# Nanobody design against an OsmC-like protein from Imperialibacter

The target was an OsmC-like protein from Imperialibacter, a predicted redox regulator of disulfide bond formation.

Target sequence: MAEATVTPNDANFQVSAKIRQHEVMLDEPEDKGGGDTAPTPSEFVCASLAACTTITLQMYIQHKGWEASVESVNVVYETVDGVGTFRRKVVLAGYTQEQLPRLTSVANSCPIHKMLSKANPIDTEIN

Starting nanobody, numbered sequentially along the chain: EVKLVESGGGLVQPGGSLRLSCAASGSISQYVEMGWYRQTPGKQRDLVADIMNNGSTEYGDSVKGRFTISRDNTKNTVYLQMNSLKPEDTAVYYCYGFRATRGFYWGQGTQVTVSS

A model of the two together, with the target as the first chain:
């Protein structure tokens, strides 16, 4: 189970997210009326997919004892012809060509990848 | 909570066959990879076989050609068919599963003894 509570700050569109004992801010760009003091909500979605991909690969590589490593994971979300697409670029070092199919399958298996690749119901309650 | 339970171990003569089973308490379709390690006393665990959710398999050099790993998602079970067993196959066999970002889960082990 994952949970986050967000409350607005005084600065326009700047919000604070409290996630267990951790706190992070989100904002919007100035051309949308925000302060550009923190990443946007959609940027956090990209970061979540990139982080999930990285951690999943690291856990697998460590278990296998391979000398491969994750250098970076870049995620872009864009709309093409009315269809939203996540474009993920994984940069690995030290892997062999024999390892690559397994590393590709592992990268595609992270929970955030699964969450974002299907429609999920969103139940809303307003009091 | 995830739980893996091995079964099918026992005593078998050289040249014989044995089938190990690993039952998962949850759906095995969520495991990226499942497989088997074995351990003889005083030694590190060695890879026996693994199988990915896409069907790709890997075998340790000493068992290649003799052992076959398979998975049955409808029974939430992974199998290790062991043929042409040798005394050096004697070990405790551990089932494991890898779930993305959750890590690795291990069973308690089942003893396989190959002896006259």
């Amino acid at each position: 189970m994952a949970e986050a509570t967000v409350t607005p700050n005084d600065a326009n569109f700047q919000v604070s997210a409290k996630i267990r004992q951790h706190e992070v801010m989100l904002d919007e760009p100035e051309d949308k009326g925000g302060g550009d003091t923190a990443p946007t909500p959609s940027e956090f979605v990209c970061a979540s997919l990139a982080a999930c991909t990285t951690i999943t690969l690291q856990m697998y590589i460590q278990h296998k004892g391979w000398e491969a490593s994750v250098e970076s994971v870049n995620v872009v979300y864009e709309t093409v012809d009315g269809v939203g697409t996540f474009r993920r670029k994984v940069v690995l070092a030290g892997y062999t060509q024999e390892q690559l199919p397994r590393l590709t399958s592992v990268a595609n298996s992270c929970p955030i990848h699964k969450m974002l690749s299907k429609a999920n119901p969103i139940d809303t309650e307003i009091n | 909570e995830v739980k893996l339970v091995e079964s099918g171990g026992g005593l078998v003569q050289p040249g014989g066959s044995l089938r190990l089973s690993c039952a998962a308490s949850g759906s095995i379709s969520q495991y990226v990879e499942m497989g088997w390690y074995r351990q003889t006393p005083g030694k590190q665990r060695d890879l026996v076989a693994d199988i990915m959710n896409n069907g790709s398999t890997e075998y340790g050099d000493s068992v290649k050609g003799r052992f076959t790993i398979s998975r049955d998602n409808t029974k939430n079970t992974v199998y290790l068919q062991m043929n042409s067993l040798k005394p050096e196959d004697t070990a405790v066999y551990y089932c494991y599963g890898f779930r993305a970002t959750r890590g690795f889960y291990w069973g308690q082990g089942t003893q396989v003894t190959v002896s006259s």

All structures and outcomes were computed, and none was measured by experiment.

## 1. E58Q+T101V

Compared with the starting binder, E58Q+T101V produced equivalent predicted binding. In CDR2, E58 had formed salt bridges with the target's K64 and R102, whereas neutral Q58 only rested against R102. In CDR3, V101 kept the contact that T101 had made with target P111 but lost target T56. Elsewhere, binder Y96 gained a hydrogen bond to K64, and binder V32 left target V106. Neither swap was kept.

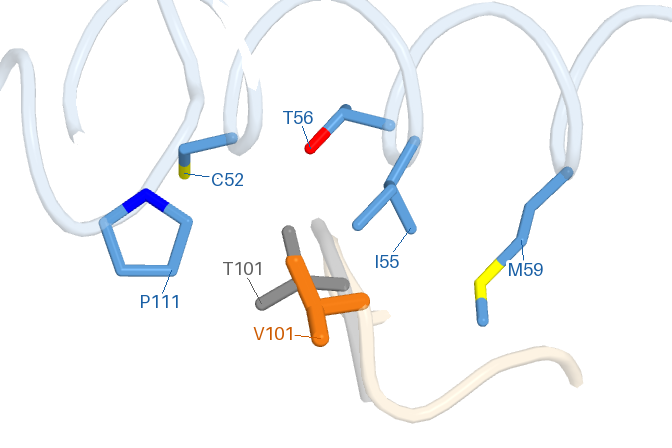
T101V beside target C52, I55, T56, M59 and P111, with the old side chain in gray, the new one in orange and target residues in blue. Only one of the repeated predictions is pictured each time, with dashes for its possible hydrogen bonds; the text follows the consensus of the predictions, so the two can differ.

## 2. T101A

T101A was a probable wash in the model. The smaller alanine still lay against target P111, and a backbone hydrogen bond to target T56 replaced the threonine's packing there. The threonine hydroxyl therefore seemed dispensable. The starting design remained the running best.

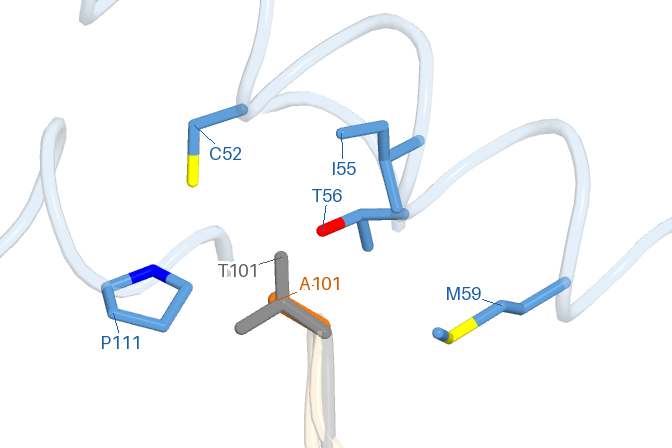
T101A with target C52, I55, T56, M59 and P111.

## 3. D50E+A100V

As a result of D50E+A100V, much predicted affinity was lost. Binder D50 in CDR2 had paired with target K64 and R102, and A100 in CDR3 had sat against target T56 and S109. The variant could not be placed reliably on the target, so there were no new contacts to interpret. Both swaps enlarged an interface side chain, which may have spoiled the fit, but this trial could not separate their effects.

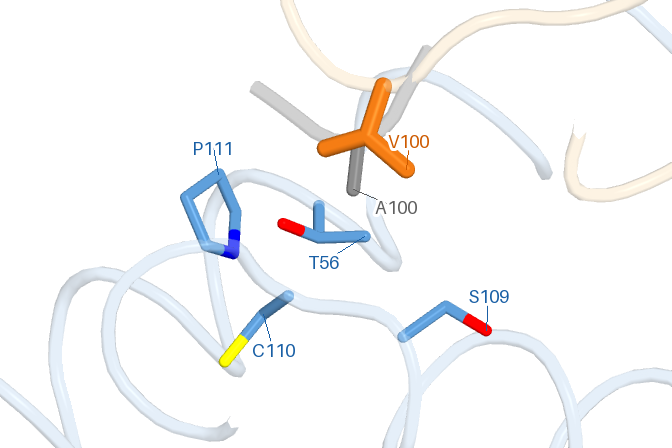
A100V with target T56, S109, C110 and P111.

## 4. R99I+T101I

On a quick pass, R99I+T101I seemed to help predicted binding. Position 99 in CDR3 made no consistent contact as either arginine or isoleucine. I101 retained the threonine's contacts with target T56 and P111 and also reached target C52 and I55. A longer hydrophobic side chain plausibly covered this largely nonpolar patch better than threonine, valine or alanine had, although R99I may also have contributed. Both swaps entered the running best.

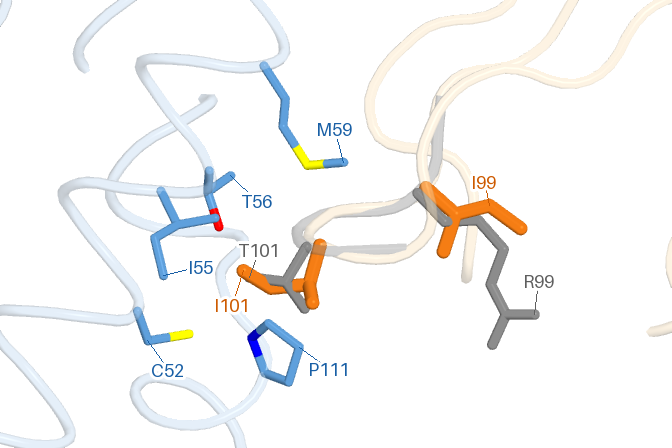
R99I+T101I with target C52, I55, T56, M59 and P111.

## 5. G103A

Compared with the running best, G103A produced looser predicted binding. Binder G103 in CDR3 had only grazed target M59, and alanine made no lasting contact at all. So small a difference hardly explained the result. Glycine allows backbone angles that other residues disfavor, and the loop may have depended on that freedom.

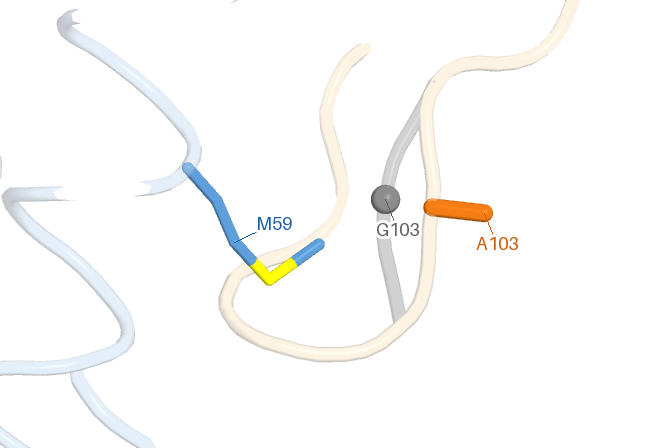
G103A near target M59.

## 6. G103K

G103K was a probable impairment, as modelled. Lysine brushed target M59 as lightly as glycine had, while the binder's framework residue W106 lost its contact with target H63. That both a small neutral side chain and a long charged one fared worse supported the inference that CDR3 needed glycine for its shape. G103 stayed.

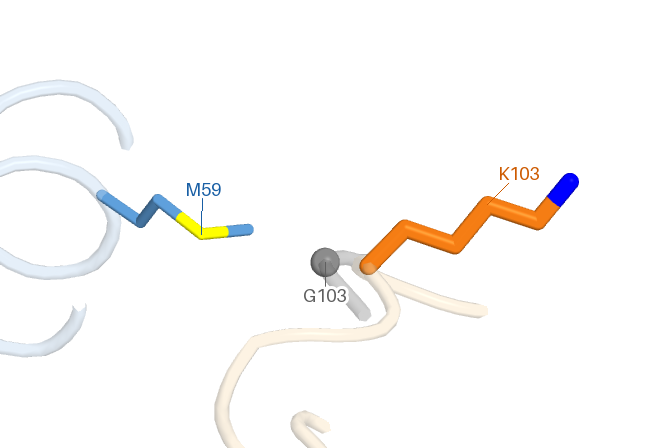
G103K near target M59.

## 7. S56D+E58K

With S56D+E58K, predicted affinity was neither gained nor lost. Binder position 56 in CDR2 remained at the fringe of target R102. K58 gave up the glutamate's salt bridges to target K64 and R102 and made only glancing contact with target E98 and R102. As in trial 1, binder Y96 gained a hydrogen bond to K64 and binder V32 left target V106. The pair was not carried forward.

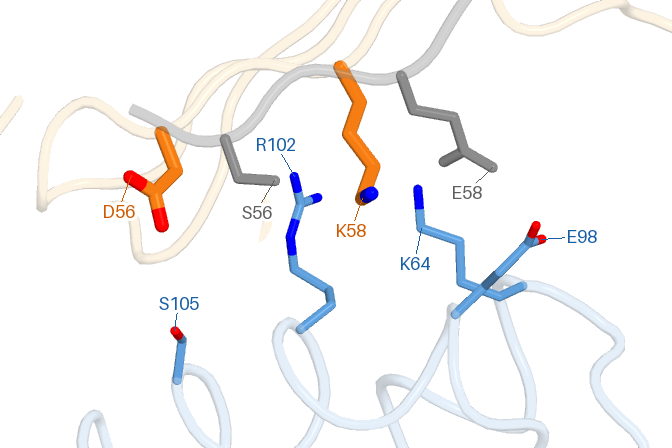
S56D+E58K with target K64, E98, R102 and S105.

## 8. E58K

Taken alone, E58K seemed binding-neutral in the prediction. The salt bridges to target K64 and R102 again disappeared, leaving a faint contact with R102. Tolerance of a full charge reversal suggested that these bridges added little, perhaps because binder E33 and D50 already paired with the same basic residues. The running best kept E58.

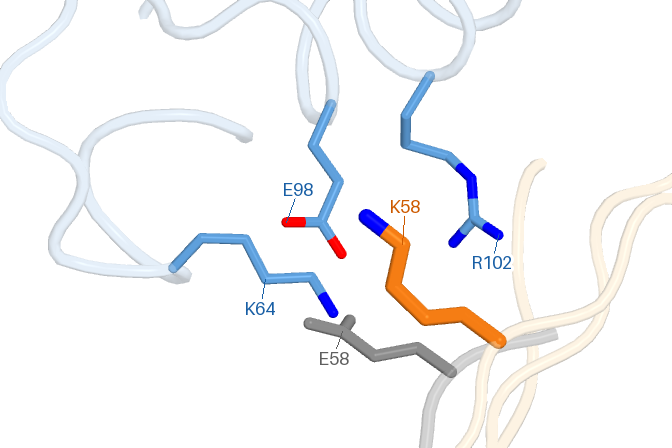
E58K with target K64, E98 and R102.

## 9. E33Q+M52H

Against the running best, E33Q+M52H produced weaker modelled binding. In CDR1, Q33 kept the glutamate's packing and hydrogen bond with target Y60, but exchanged salt bridges to target K64 and R102 for a hydrogen bond to R102. In CDR2, H52 lay against R102 as methionine had, and added packing and a hydrogen bond with target S105.

Binder S56 also gained a hydrogen bond to R102, while binder V32 lost target V106. The new hydrogen bonds may not have made up for the missing charge at 33, though neither swap was tested alone.

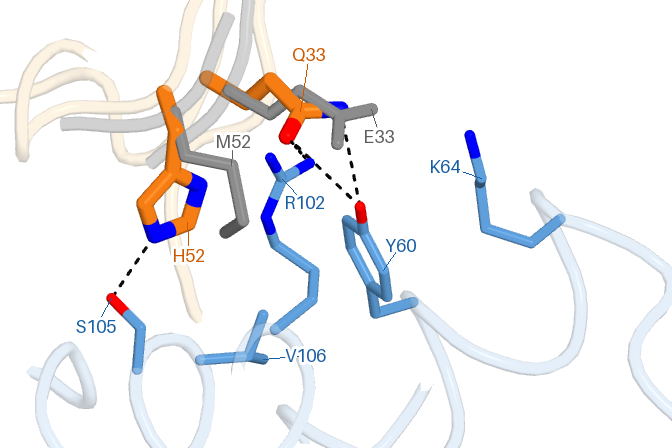
E33Q+M52H with target Y60, K64, R102, S105 and V106.

## 10. M52E+E58K

M52E+E58K came out as a probable wash in the computation. Binder E52 preserved the methionine's contact with target R102, adding a salt bridge to it and a hydrogen bond to target S105. K58 lost the glutamate's bridges and simply leaned on R102, while binder Y96 gained a hydrogen bond to target K64. Since E58K alone had been neutral, an acid at 52 appeared tolerated without offering a clear benefit. Neither swap was kept.

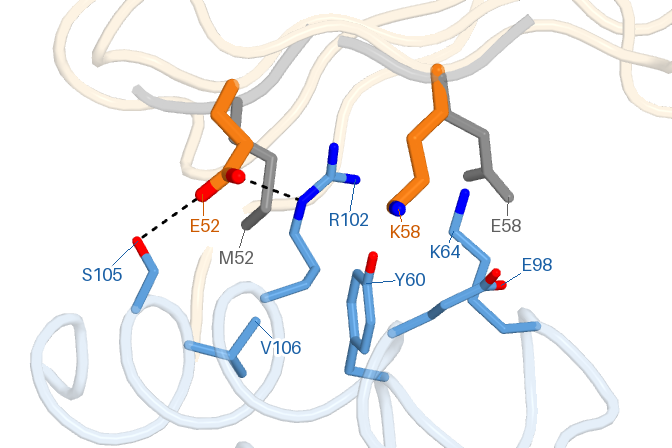
M52E+E58K with target Y60, K64, E98, R102, S105 and V106.

## 11. F104V

As a result of F104V, predicted affinity was gained. The CDR3 phenylalanine had spread across target M59, Y60 and H63, whereas valine touched only H63. Binder W106 lost its contact with H63, and binder E33 gained a hydrogen bond to it. Removing the bulky ring may have let the target helix settle closer to E33, with a better fit outweighing the lost packing. V104 joined the running best.

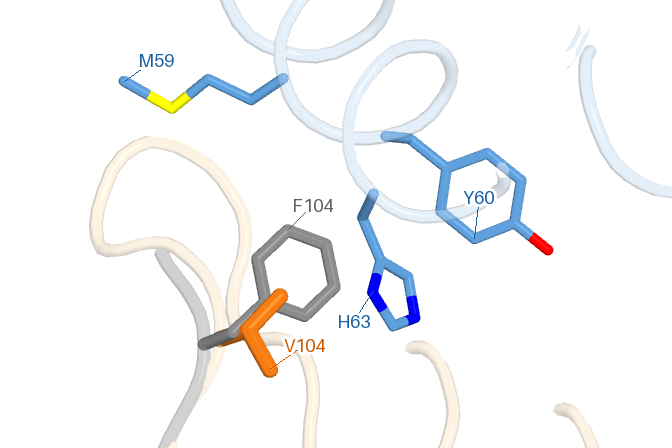
F104V with target M59, Y60 and H63.

## 12. S56D+Y96S

A quick look at S56D+Y96S suggested that it helped computed binding. Binder S56 had made a backbone hydrogen bond to target R102, which D56 only skimmed. At the base of CDR3, Y96 had rested on target H63, and S96 had no stable partner. The contacts thus did not explain the gain. Relief of crowding near H63 was possible, as with F104V, but Y96S was never isolated. Both swaps were carried forward.

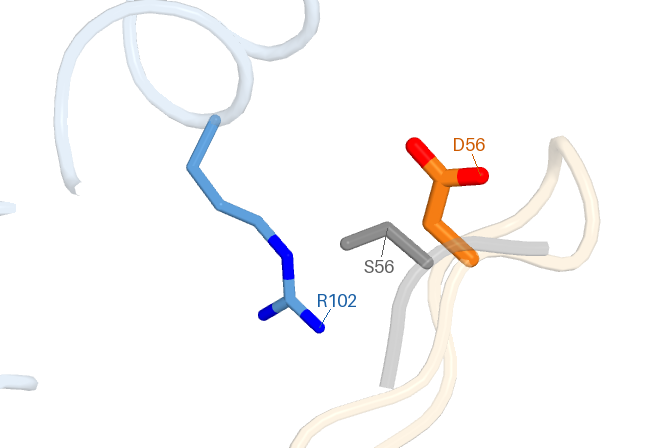
S56D near target R102.

## 13. E33G+E58D

Relative to the running best, E33G+E58D produced looser predicted binding. Glycine erased everything binder E33 had supplied: hydrogen bonds to target Y60 and H63, packing against Y60, and salt bridges to target K64 and R102. The shorter D58 still paired with K64 but no longer with R102, and binder M52 gained contact with Y60. Given the earlier tolerance at 58, E33G was the likelier cause, though the pairing left this unproven.

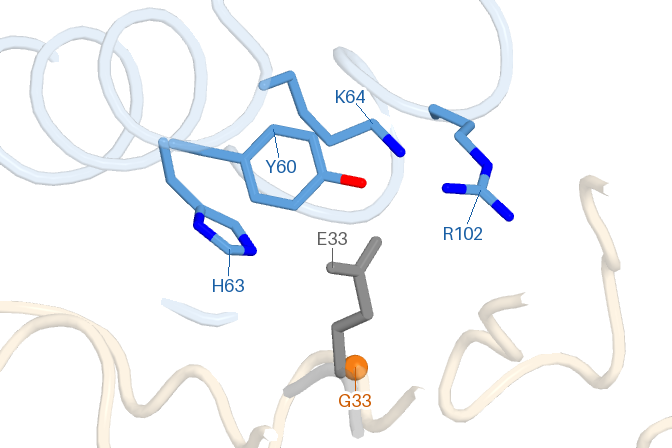
E33G with target Y60, H63, K64 and R102.

## 14. A100V

A100V on its own was a probable impairment in the model. Binder A100 had nestled against target T56 and P111, and valine extended the contact to target S109 and the loop residue C110. Despite touching more, the branched side chain may have been too large for the space. This swap could have contributed to the large loss in trial 3, although the background differed and the share of D50E remained unknown.

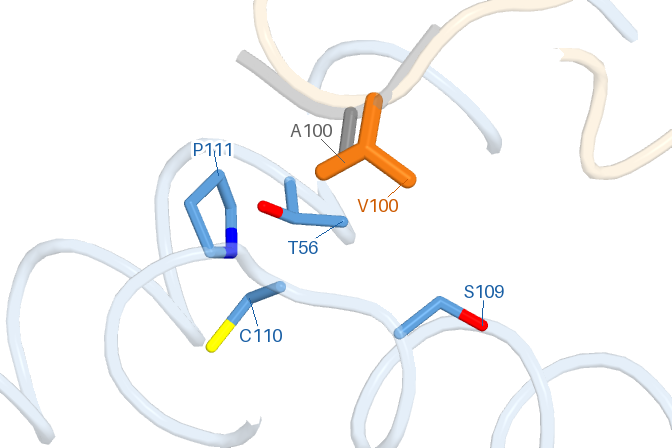
A100V with target T56, S109, C110 and P111.

## 15. D56A

Predicted affinity neither rose nor fell as a result of D56A. Binder D56 had made only marginal contact with target R102, and alanine restored a backbone hydrogen bond to it. The carboxylate thus seemed unimportant, which pointed indirectly to Y96S as the useful swap in trial 12. The running best retained D56.

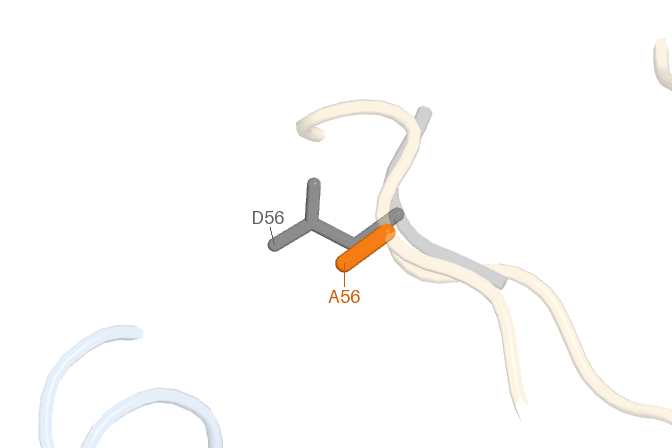
D56A, with no target residue close enough to be drawn.

## 16. E33K

On a quick pass, E33K seemed to hurt predicted binding severely. Binder K33 still lay against target Y60 and hydrogen-bonded to target H63, but lost the hydrogen bond to Y60 and the salt bridges to target K64 and R102. A positive charge facing those basic residues was probably repelled. This single swap supported the reading of trials 9 and 13 that the acid at 33 mattered, in sharp contrast to position 58.

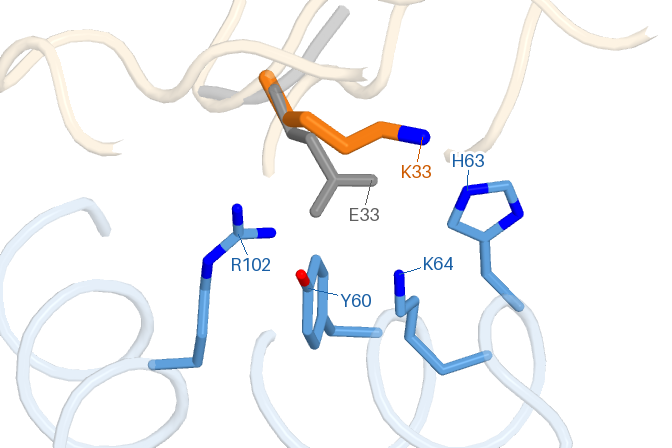
E33K with target Y60, H63, K64 and R102.

## 17. E58N+A100N

Compared with the running best, E58N+A100N produced looser computed binding. Binder N58 traded salt bridges with target K64 and R102 for simple contact with R102. N100 kept the alanine's contacts with target T56 and P111, reached target S109 and C110, and hydrogen-bonded to T56 and the S109 backbone. Binder Y37 gained a hydrogen bond to K64, and the I101 backbone gained one to T56.

As with valine, a larger residue at 100 accompanied a worse result. Crowding or the cost of burying an amide could explain it, although E58N could not be excluded.

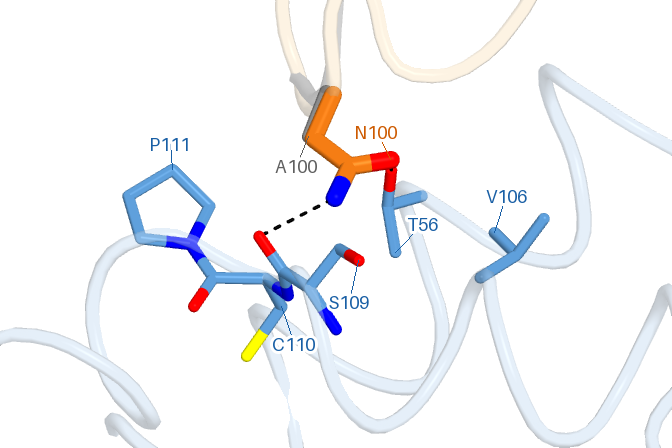
A100N with target T56, V106, S109, C110 and P111.

## 18. T57P+F98Y

T57P+F98Y was a probable impairment, by prediction. Binder position 57 in CDR2 stayed at the edge of target R102. In CDR3, Y98 retained the phenylalanine's contacts with target Y60 and H63 and hydrogen-bonded to the Y60 backbone, but lost target M59.

Binder N53 gained a hydrogen bond to target S105, and A100 shifted from target T56 to S109. Binder Y37 lost H63, and I101 lost target C52. The added hydroxyl may have displaced CDR3, or proline may have strained CDR2. Neither swap was kept.

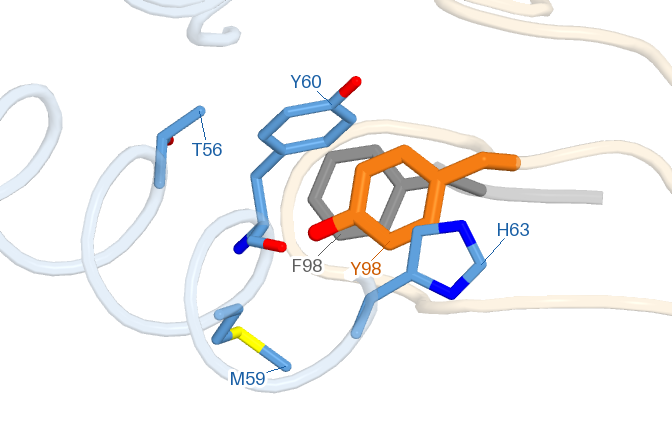
F98Y with target T56, M59, Y60 and H63.

## The final design and what the target favors

The best design was the one from trial 12, carrying S56D+Y96S+R99I+T101I+F104V. It was predicted to bind far better than the start, with moderate confidence in the modelled interface.

Final nanobody: EVKLVESGGGLVQPGGSLRLSCAASGSISQYVEMGWYRQTPGKQRDLVADIMNNGDTEYGDSVKGRFTISRDNTKNTVYLQMNSLKPEDTAVYYCSGFIAIRGVYWGQGTQVTVSS

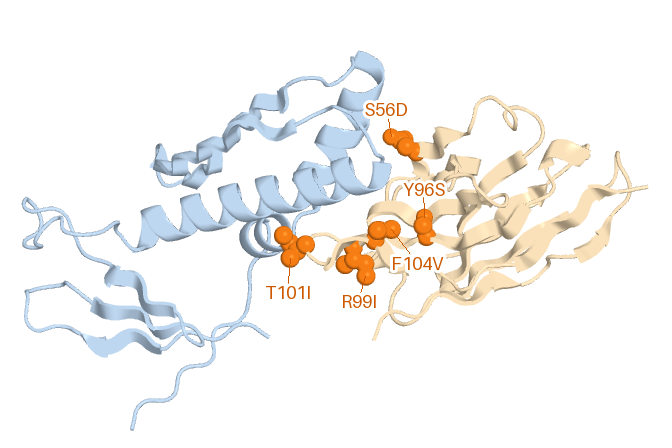
The whole final complex, with the target in pale blue, the binder in pale orange and side chains that differ from the start as orange spheres.

On this mostly helical site, the predictions favored an acidic anchor facing target K64 and R102. Binder E33 filled that role while also hydrogen-bonding to target Y60 and H63. D50 shared the basic pair and looked worth preserving, though it was never varied alone. Binder positions 52, 56 and 58 appeared more permissive.

In CDR3, the predictions favored hydrophobic side chains of carefully matched size. These were isoleucine at 101 against target C52, I55 and P111, alanine at 100 against target T56 and P111, and compact valine at 104 beside target H63. Less directly, they supported phenylalanine at 98 across target M59, Y60 and H63, and a small residue at 96. Binder V32, against target V106 and S109, and Y37, against H63, completed the interface but went untested.

The predictions argued against removing or reversing the binder's charge at 33, enlarging A100, replacing G103, or adding hydrogen bonds at the expense of close fit.